# A Two-Helix Minibinder on a DUF4878 Domain-Containing Protein

## Two helices and a helical target face

The target is a DUF4878 domain-containing protein from *Comamonas*; the sequence shown may be only one domain of it. The binder is a 65-residue minibinder with two helices joined by a loop.

Target sequence: MISRRTCLALGLAAGLSACFGSGPEATVKGFYAAVAAGDTDKAIGFLALQSVSANEMIMVKGKVQMMVAAGKTQIDANGGLQDVQIVSQQEQGEAALRVQLQVTFKNGKTDTDNMNLVKEKDGWKIRL

Starting design: QSSSLSEREIRKIFFEIFNVMLDNFRDFLDELEKSGEEVSIEKIMKYLEEMFEDFLEFMSKLLKN

This is the structural model for those sequences.
């Protein structure tokens, strides 16, 4: 029996989030992995879009496509993505964070980034 | 901000983003036609304005202050 999966499946009603590996770090790592893969649809899945209309989604998708193209070009130029870590974070009110990231490429170079995260029903999402 | 991008890498990214921007505009027009939504010059010009604003913001970040 996988006790961590069982705990997650119990769906604790209180804010007792005993589920690990689904927090802000998982979101930023997943987003960068999607960028490295050139996968705009997957990258969109990490964004806070629950209040975005269908018309606004066209603009958001276009912006994400540009972000992915730029990011993938940089990642490929540096041999690939090695790691993404949150190096600091600040609360921005209830259920919102600003995080600082260190991005490490396979050629040893590093870069920094910042993201705003909000917690939604199904996890932390990146707010553009 | 602290990017290790060379001038050659910046030019490659500019070209890639510009091509994506053109593709996005074509897709925007196709989606409007497919949706049956009423198309106006105002909607098209607003999309272009926002798209160029995003493009300029992106390029500004790459060039650094």

Every structure and every outcome described here came from computer modelling; nothing was measured at the bench.

In the starting design, helix 1 includes binder positions 13 to 31 and helix 2 positions 47 to 62. The model did not settle on how this protein sits against the target, so no contact could be assigned to any side chain with confidence. Each round below changed one or more binder residues in the incumbent, the best design so far.

## Position 58, the chain ends and the connecting loop

The first round combined Glu31Arg/Glu37Asp/Phe58Tyr, in helix 1, the connecting loop and helix 2. None of the three original residues had a dependable contact. Together the replacements were predicted to be harmful, and the incumbent stayed. The new side chains had no reliable placement either, so the loss cannot be divided among a reversed charge, a shortened acid and an added hydroxyl.

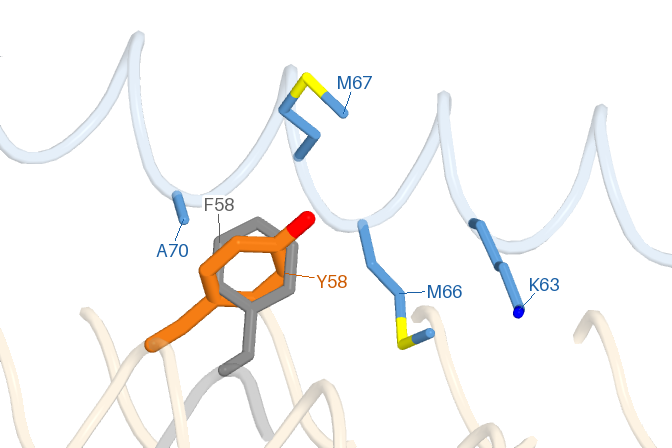
Close-up of Phe58Tyr with the old side chain in gray, the new one in orange and target residues Lys63, Met66, Met67 and Ala70 in blue. In every panel, a dashed line is a polar contact in that particular model; some don't hold up in repeat predictions, and the text doesn't count them.

The second round made one replacement, Asn65Gln, in the tail after helix 2, where the asparagine had no assigned partner. It was predicted to be neutral, and the incumbent was kept. Glutamine has the same amide on a slightly longer chain, a small change that may explain the small effect.

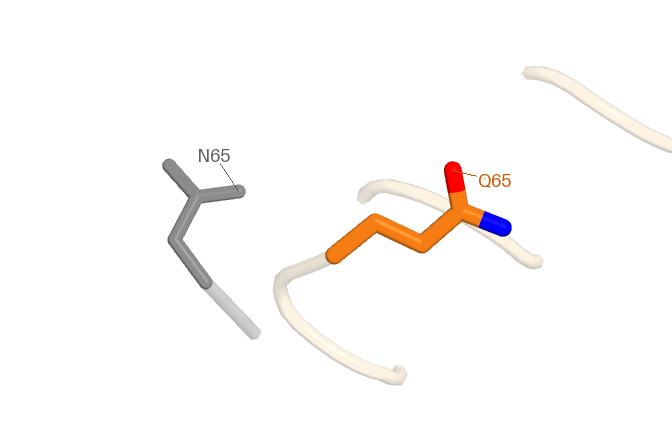
Close-up of Asn65Gln, with no target residue close enough to be drawn.

Round three joined Ser2Asn/Ser3Thr in the leading tail with Glu50Asn in helix 2. Again the old residues had no trustworthy contacts. Predicted affinity was essentially unchanged, so the set was not carried forward. All three new side chains are polar, but with no settled pose their separate effects remain unknown.

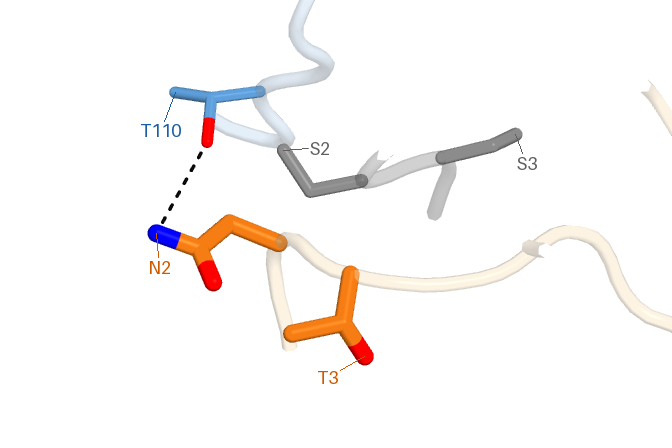
Close-up of Ser2Asn and Ser3Thr, with the target's Thr110.

In round four, Glu31Met/Glu37Asp/Glu57Tyr removed two negative charges from the helices and shortened an acid in the loop. The glutamates had no defined partners beforehand. The set was expected to be harmless but no improvement, and the incumbent remained. No interface emerged to show whether the effects were small or cancelled out.

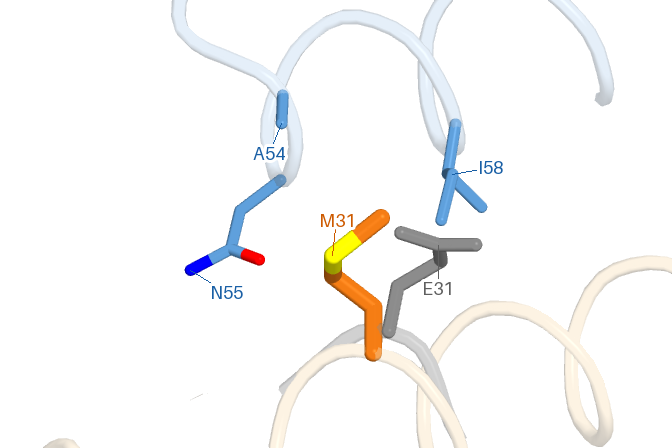
Close-up of Glu31Met, with the target's Ala54, Asn55 and Ile58.

## Along both helices

Round five brought Gln1Met/Val20Ile/Glu50Arg, touching the leading tail, helix 1 and helix 2. The model gave no firm contacts for the originals. This combination was expected to reduce affinity and was set aside. The new side chains were no better placed, leaving the cause open among the three.

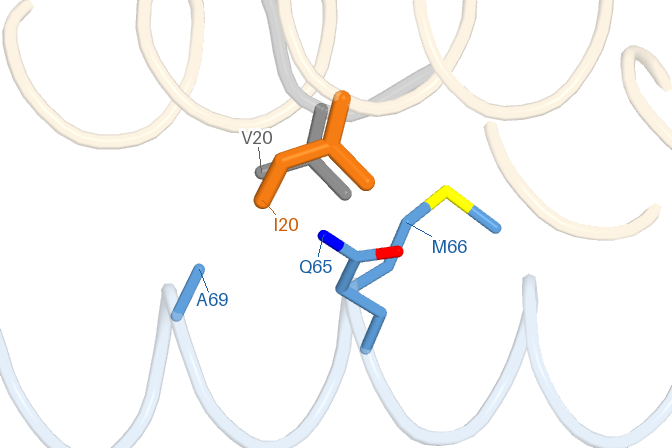
Close-up of Val20Ile, with the target's Gln65, Met66 and Ala69.

Tyr47Leu followed, alone, near the start of helix 2. The tyrosine's role was still undefined. The modelled interface deteriorated, and Tyr47 stayed. No contact accounts for this, but leucine lacks both the aromatic ring and the hydroxyl, so one or both probably mattered.

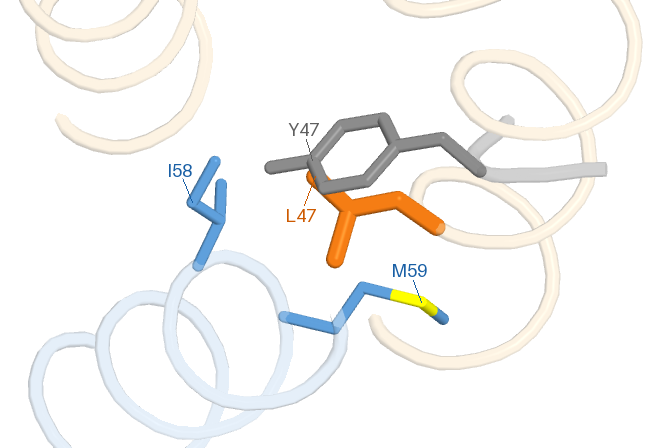
Close-up of Tyr47Leu, with the target's Ile58 and Met59.

The next round tested Glu37Leu in the connecting loop, again starting from a residue with no assigned contact. It was predicted to be deleterious, and the glutamate was retained. Leucine gained no identifiable partner; exchanging a charged side chain for a greasy one may have suited the loop poorly, though the model does not show how.

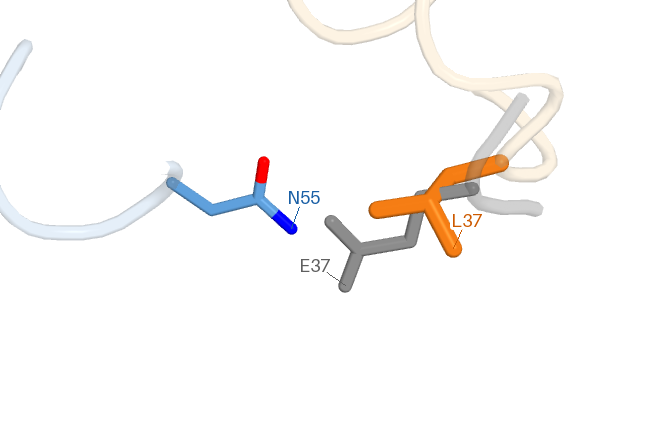
Close-up of Glu37Leu, with the target's Asn55.

Round eight replaced an acid with a base in helix 2: Asp54Arg. The aspartate had no defined target contact at this stage. Despite the reversed charge, predicted affinity barely moved, and the incumbent was unchanged. Without a reliable pose, this says little about what position 54 does in a formed interface.

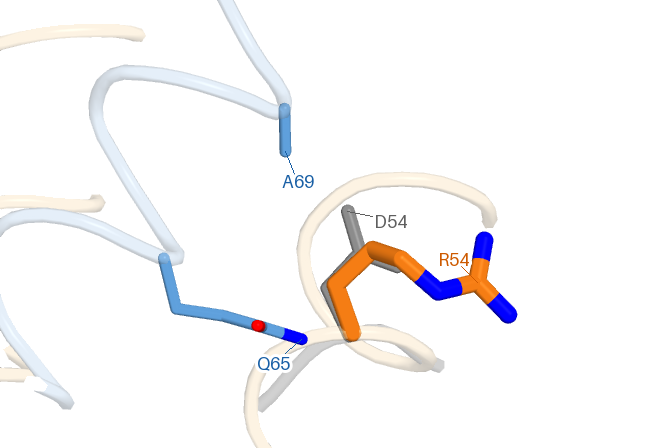
Close-up of Asp54Arg, with the target's Gln65 and Ala69.

## Position 20 and the surrounding contacts

Round nine took Val20Ile by itself, in helix 1. The valine had no assigned contact. The replacement was predicted to be strongly beneficial and became part of the new incumbent. A confident interface now appeared, with Ile20 against the target's Gln65 and Met66. The extra carbon probably fills more space beside these side chains. Since the same replacement had been in the losing fifth round, its companions there, Gln1Met and Glu50Arg, together seem to have outweighed its benefit.

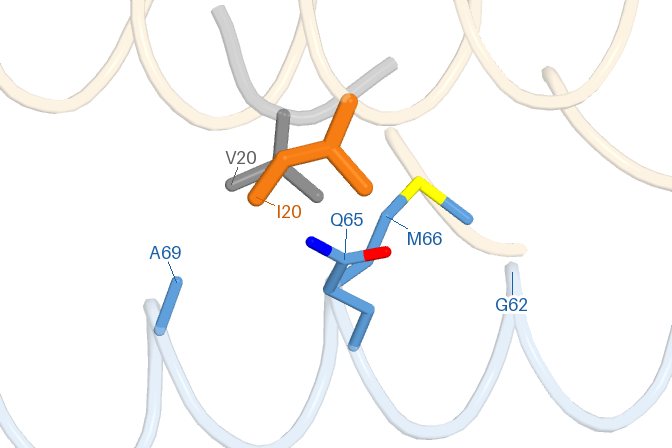
Close-up of Val20Ile, with the target's Gly62, Gln65, Met66 and Ala69.

Round ten combined Met21Arg/Phe55Leu/Leu62Asn. In the incumbent, Met21 lay against the target's Met66, Phe55 made light contact with the same methionine, and Leu62 sat against Thr73 and Gln74. The set was predicted to be severely harmful and was rejected. The settled pose disappeared, taking all these contacts with it. Putting charge and polarity in place of two greasy side chains is a likely contributor, but the three effects cannot be separated.

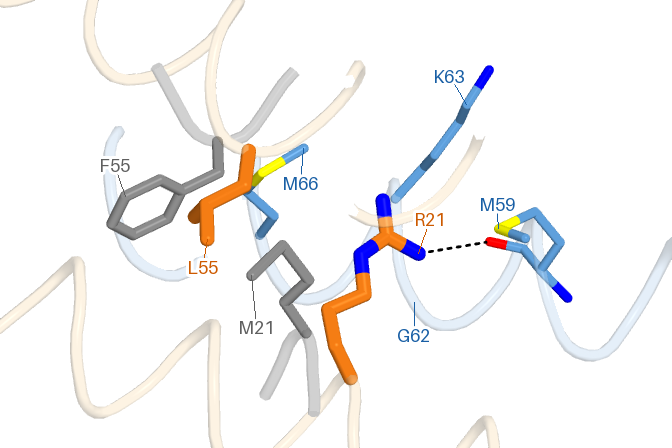
Close-up of Met21Arg and Phe55Leu, with the target's Met59, Gly62, Lys63 and Met66.

In round eleven, Glu31Lys reversed a charge in helix 1, where Glu31 had rested against the target's Ile58. The modelled interface deteriorated sharply, so Glu31 stayed. Lys31 had no dependable contact. The target's nearby helical segment carries Lys61 and Lys63, and added positive charge may have been unwelcome there.

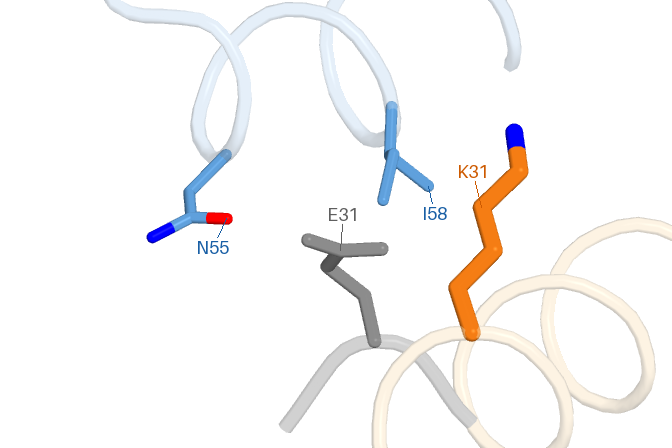
Close-up of Glu31Lys, with the target's Asn55 and Ile58.

Round twelve made Phe28Asn/Glu50Arg/Phe58Ile. Phe28 had only brushed the target's Ile58; Glu50 touched Met59 and formed a salt bridge with Lys63; Phe58 lay against Met66 and Met67. Predicted affinity was lower, and the incumbent held. Ile58 of the binder kept both methionine contacts, and Asn28 touched the target's Ile58 more fully. Arg50 stayed on Met59 but now paired with the target's Glu56. The pose shifted: Asn24's hydrogen bond moved from the backbone of Ile58 to that of Gly62, Tyr47 lost its hydrogen bond to the backbone of Met59, and binder Glu57 paired with Lys63. Loss of the Glu50 pairing may have contributed, but the shared change prevents a firm assignment.

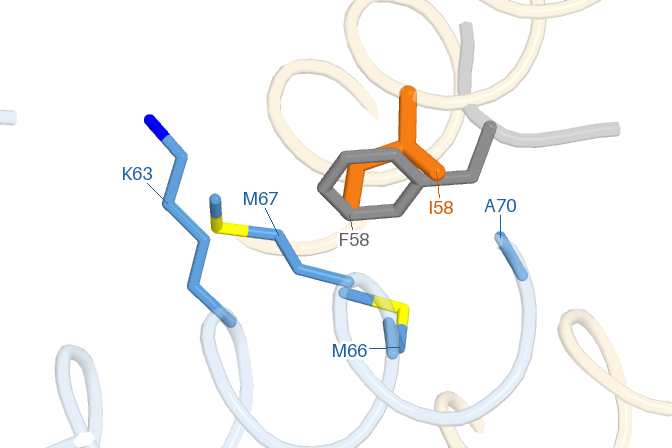
Close-up of Phe58Ile, with the target's Lys63, Met66, Met67 and Ala70.

## The length of helix 1

Round thirteen tested Glu16Asp, a shorter acid at a position that had made only slight contact with the target's Ala69. It was predicted to be very harmful, and Glu16 remained. Asp16 had no lasting target contact. Leu5 moved from Thr73 to Gln74, Ile13 gained Ala70 while Ile17 lost it, and Tyr47's hydrogen bond to the backbone of Met59 vanished. The shorter side chain may have disturbed the fit, but so light an original contact does not fully explain so large a loss.

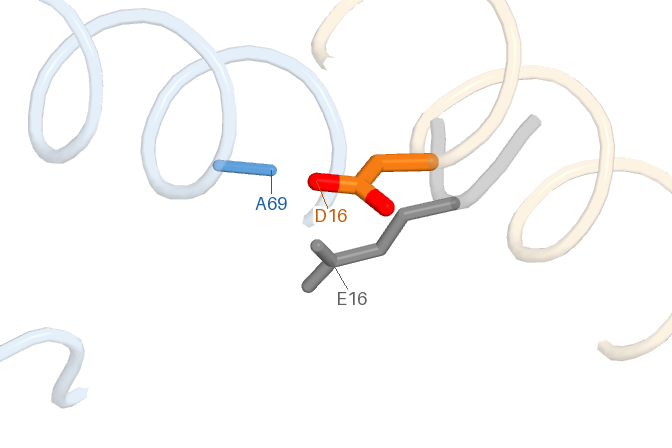
Close-up of Glu16Asp, with the target's Ala69.

Ile20His came next, at the position where isoleucine rested against Gln65 and Met66. A steep drop in affinity was predicted, and isoleucine was kept. Histidine had no confidently placed contact. Its polar ring is probably a poor substitute for a greasy side chain beside Met66.

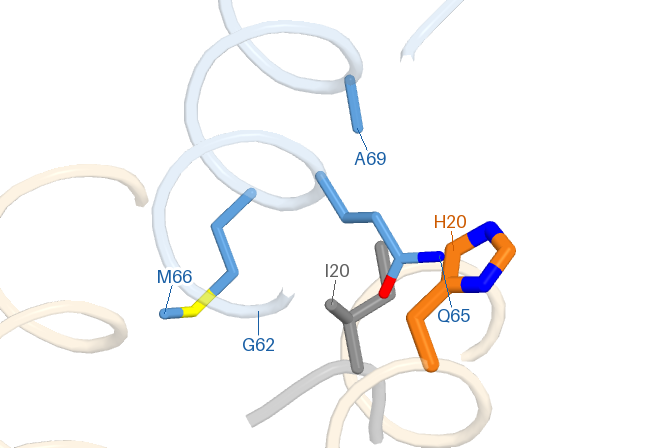
Close-up of Ile20His, with the target's Gly62, Gln65, Met66 and Ala69.

Round fifteen united Ile17Leu/Glu31Tyr/Phe58Ile. Ile17 had touched the target's Met66, Ala69 and Ala70; Glu31 lay against Ile58; Phe58 covered Met66 and Met67. The set was expected to enhance affinity, and all three replacements entered the new incumbent. Tyr31 reached Asn55 as well as Ile58, while the binder's Ile58 preserved both methionine contacts. Leu17 kept only Met66, but Ile13 gained Ala70. Met21 lost Met66, and Glu50 lost Lys63. The broader aromatic contact at position 31 may have helped, though no round isolated it.

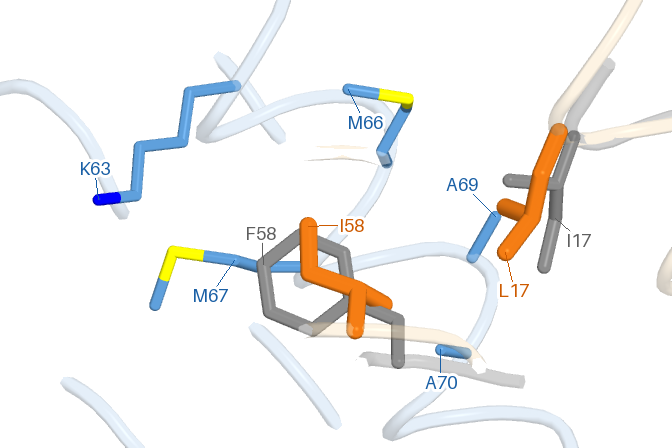
Close-up of Phe58Ile and Ile17Leu, with the target's Lys63, Met66, Met67, Ala69 and Ala70.

Leu17Trp then enlarged the side chain resting on Met66. It was predicted to be highly deleterious, and Leu17 stayed. Trp17 still touched Met66, but Tyr47 lost its hydrogen bond to the backbone of Met59 and Met51 lost Gly62. Tryptophan's bulk probably upset the fit across the two helices.

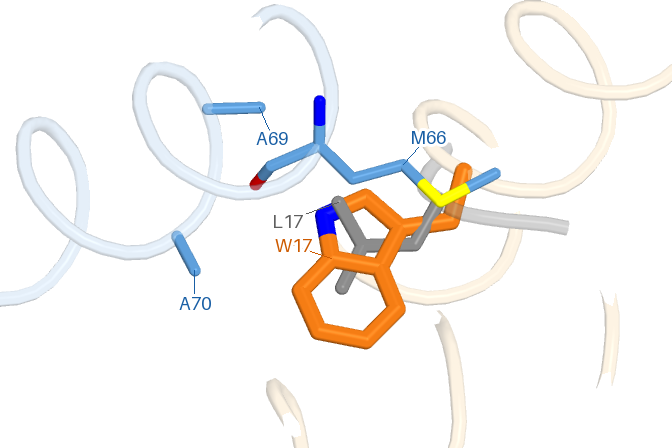
Close-up of Leu17Trp, with the target's Met66, Ala69 and Ala70.

Phe15Glu exchanged an aromatic side chain for an acid at a helix 1 position without a steady target contact. The outcome was predicted to be neutral, so the incumbent did not change. Glu15 made no steady contact either, which fits a position away from the interface.

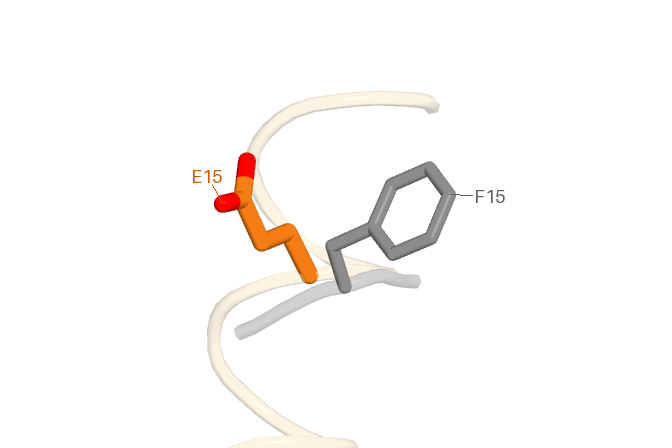
Close-up of Phe15Glu, with no target residue close enough to be drawn.

The overall best was therefore the design from round fifteen, carrying Ile17Leu, Val20Ile, Glu31Tyr and Phe58Ile. Its predicted affinity was far higher than the starting design's, with a confident modelled interface.

Final design: QSSSLSEREIRKIFFELFNIMLDNFRDFLDYLEKSGEEVSIEKIMKYLEEMFEDFLEIMSKLLKN

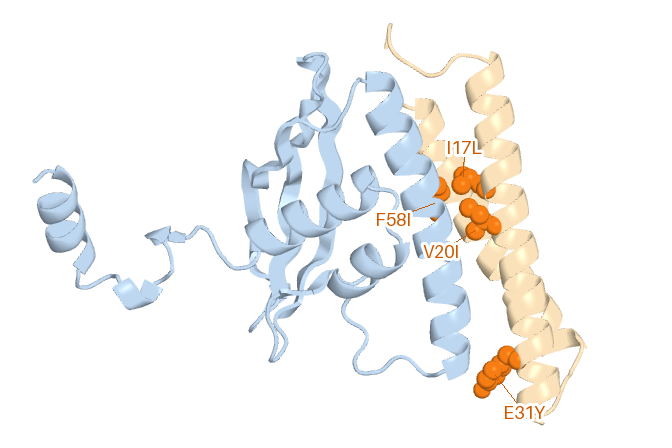
The whole final complex, with the target in pale blue, the binder in pale orange and the side chains that differ from the start as orange spheres.

## What this target wants from a binder

The predictions favor greasy side chains along the target's helical face. Isoleucine at binder position 20 has the clearest support: valine was weaker and histidine much worse. Position 17 favors leucine or isoleucine over bulky tryptophan. At position 58, both phenylalanine and isoleucine covered Met66 and Met67, while tyrosine appeared only in a losing set. Leu62, against Ala70 and Gln74, and Phe55, against Met66, also seem worth keeping, though they were tested only together.

Position 31 appears to favor tyrosine, beside Asn55 and Ile58, though its benefit was never isolated. Lysine there was strongly disfavored, and arginine appeared in a losing set.

Polar anchors matter too. The predictions favor Asn24 and Tyr47, whose side chains hydrogen-bond to the backbones of Ile58 and Met59. Asp54 pairs with Lys63, Lys61 with Asp113, and Asn65 hydrogen-bonds to Asp111. These suggest matching charge and polarity at the edges, although early changes at 54 and 65 were neutral before a pose had settled. Arginine at position 50 appeared only in losing sets, so it is best approached cautiously. Glu16 is best left at full length, even though its contacts do not explain why.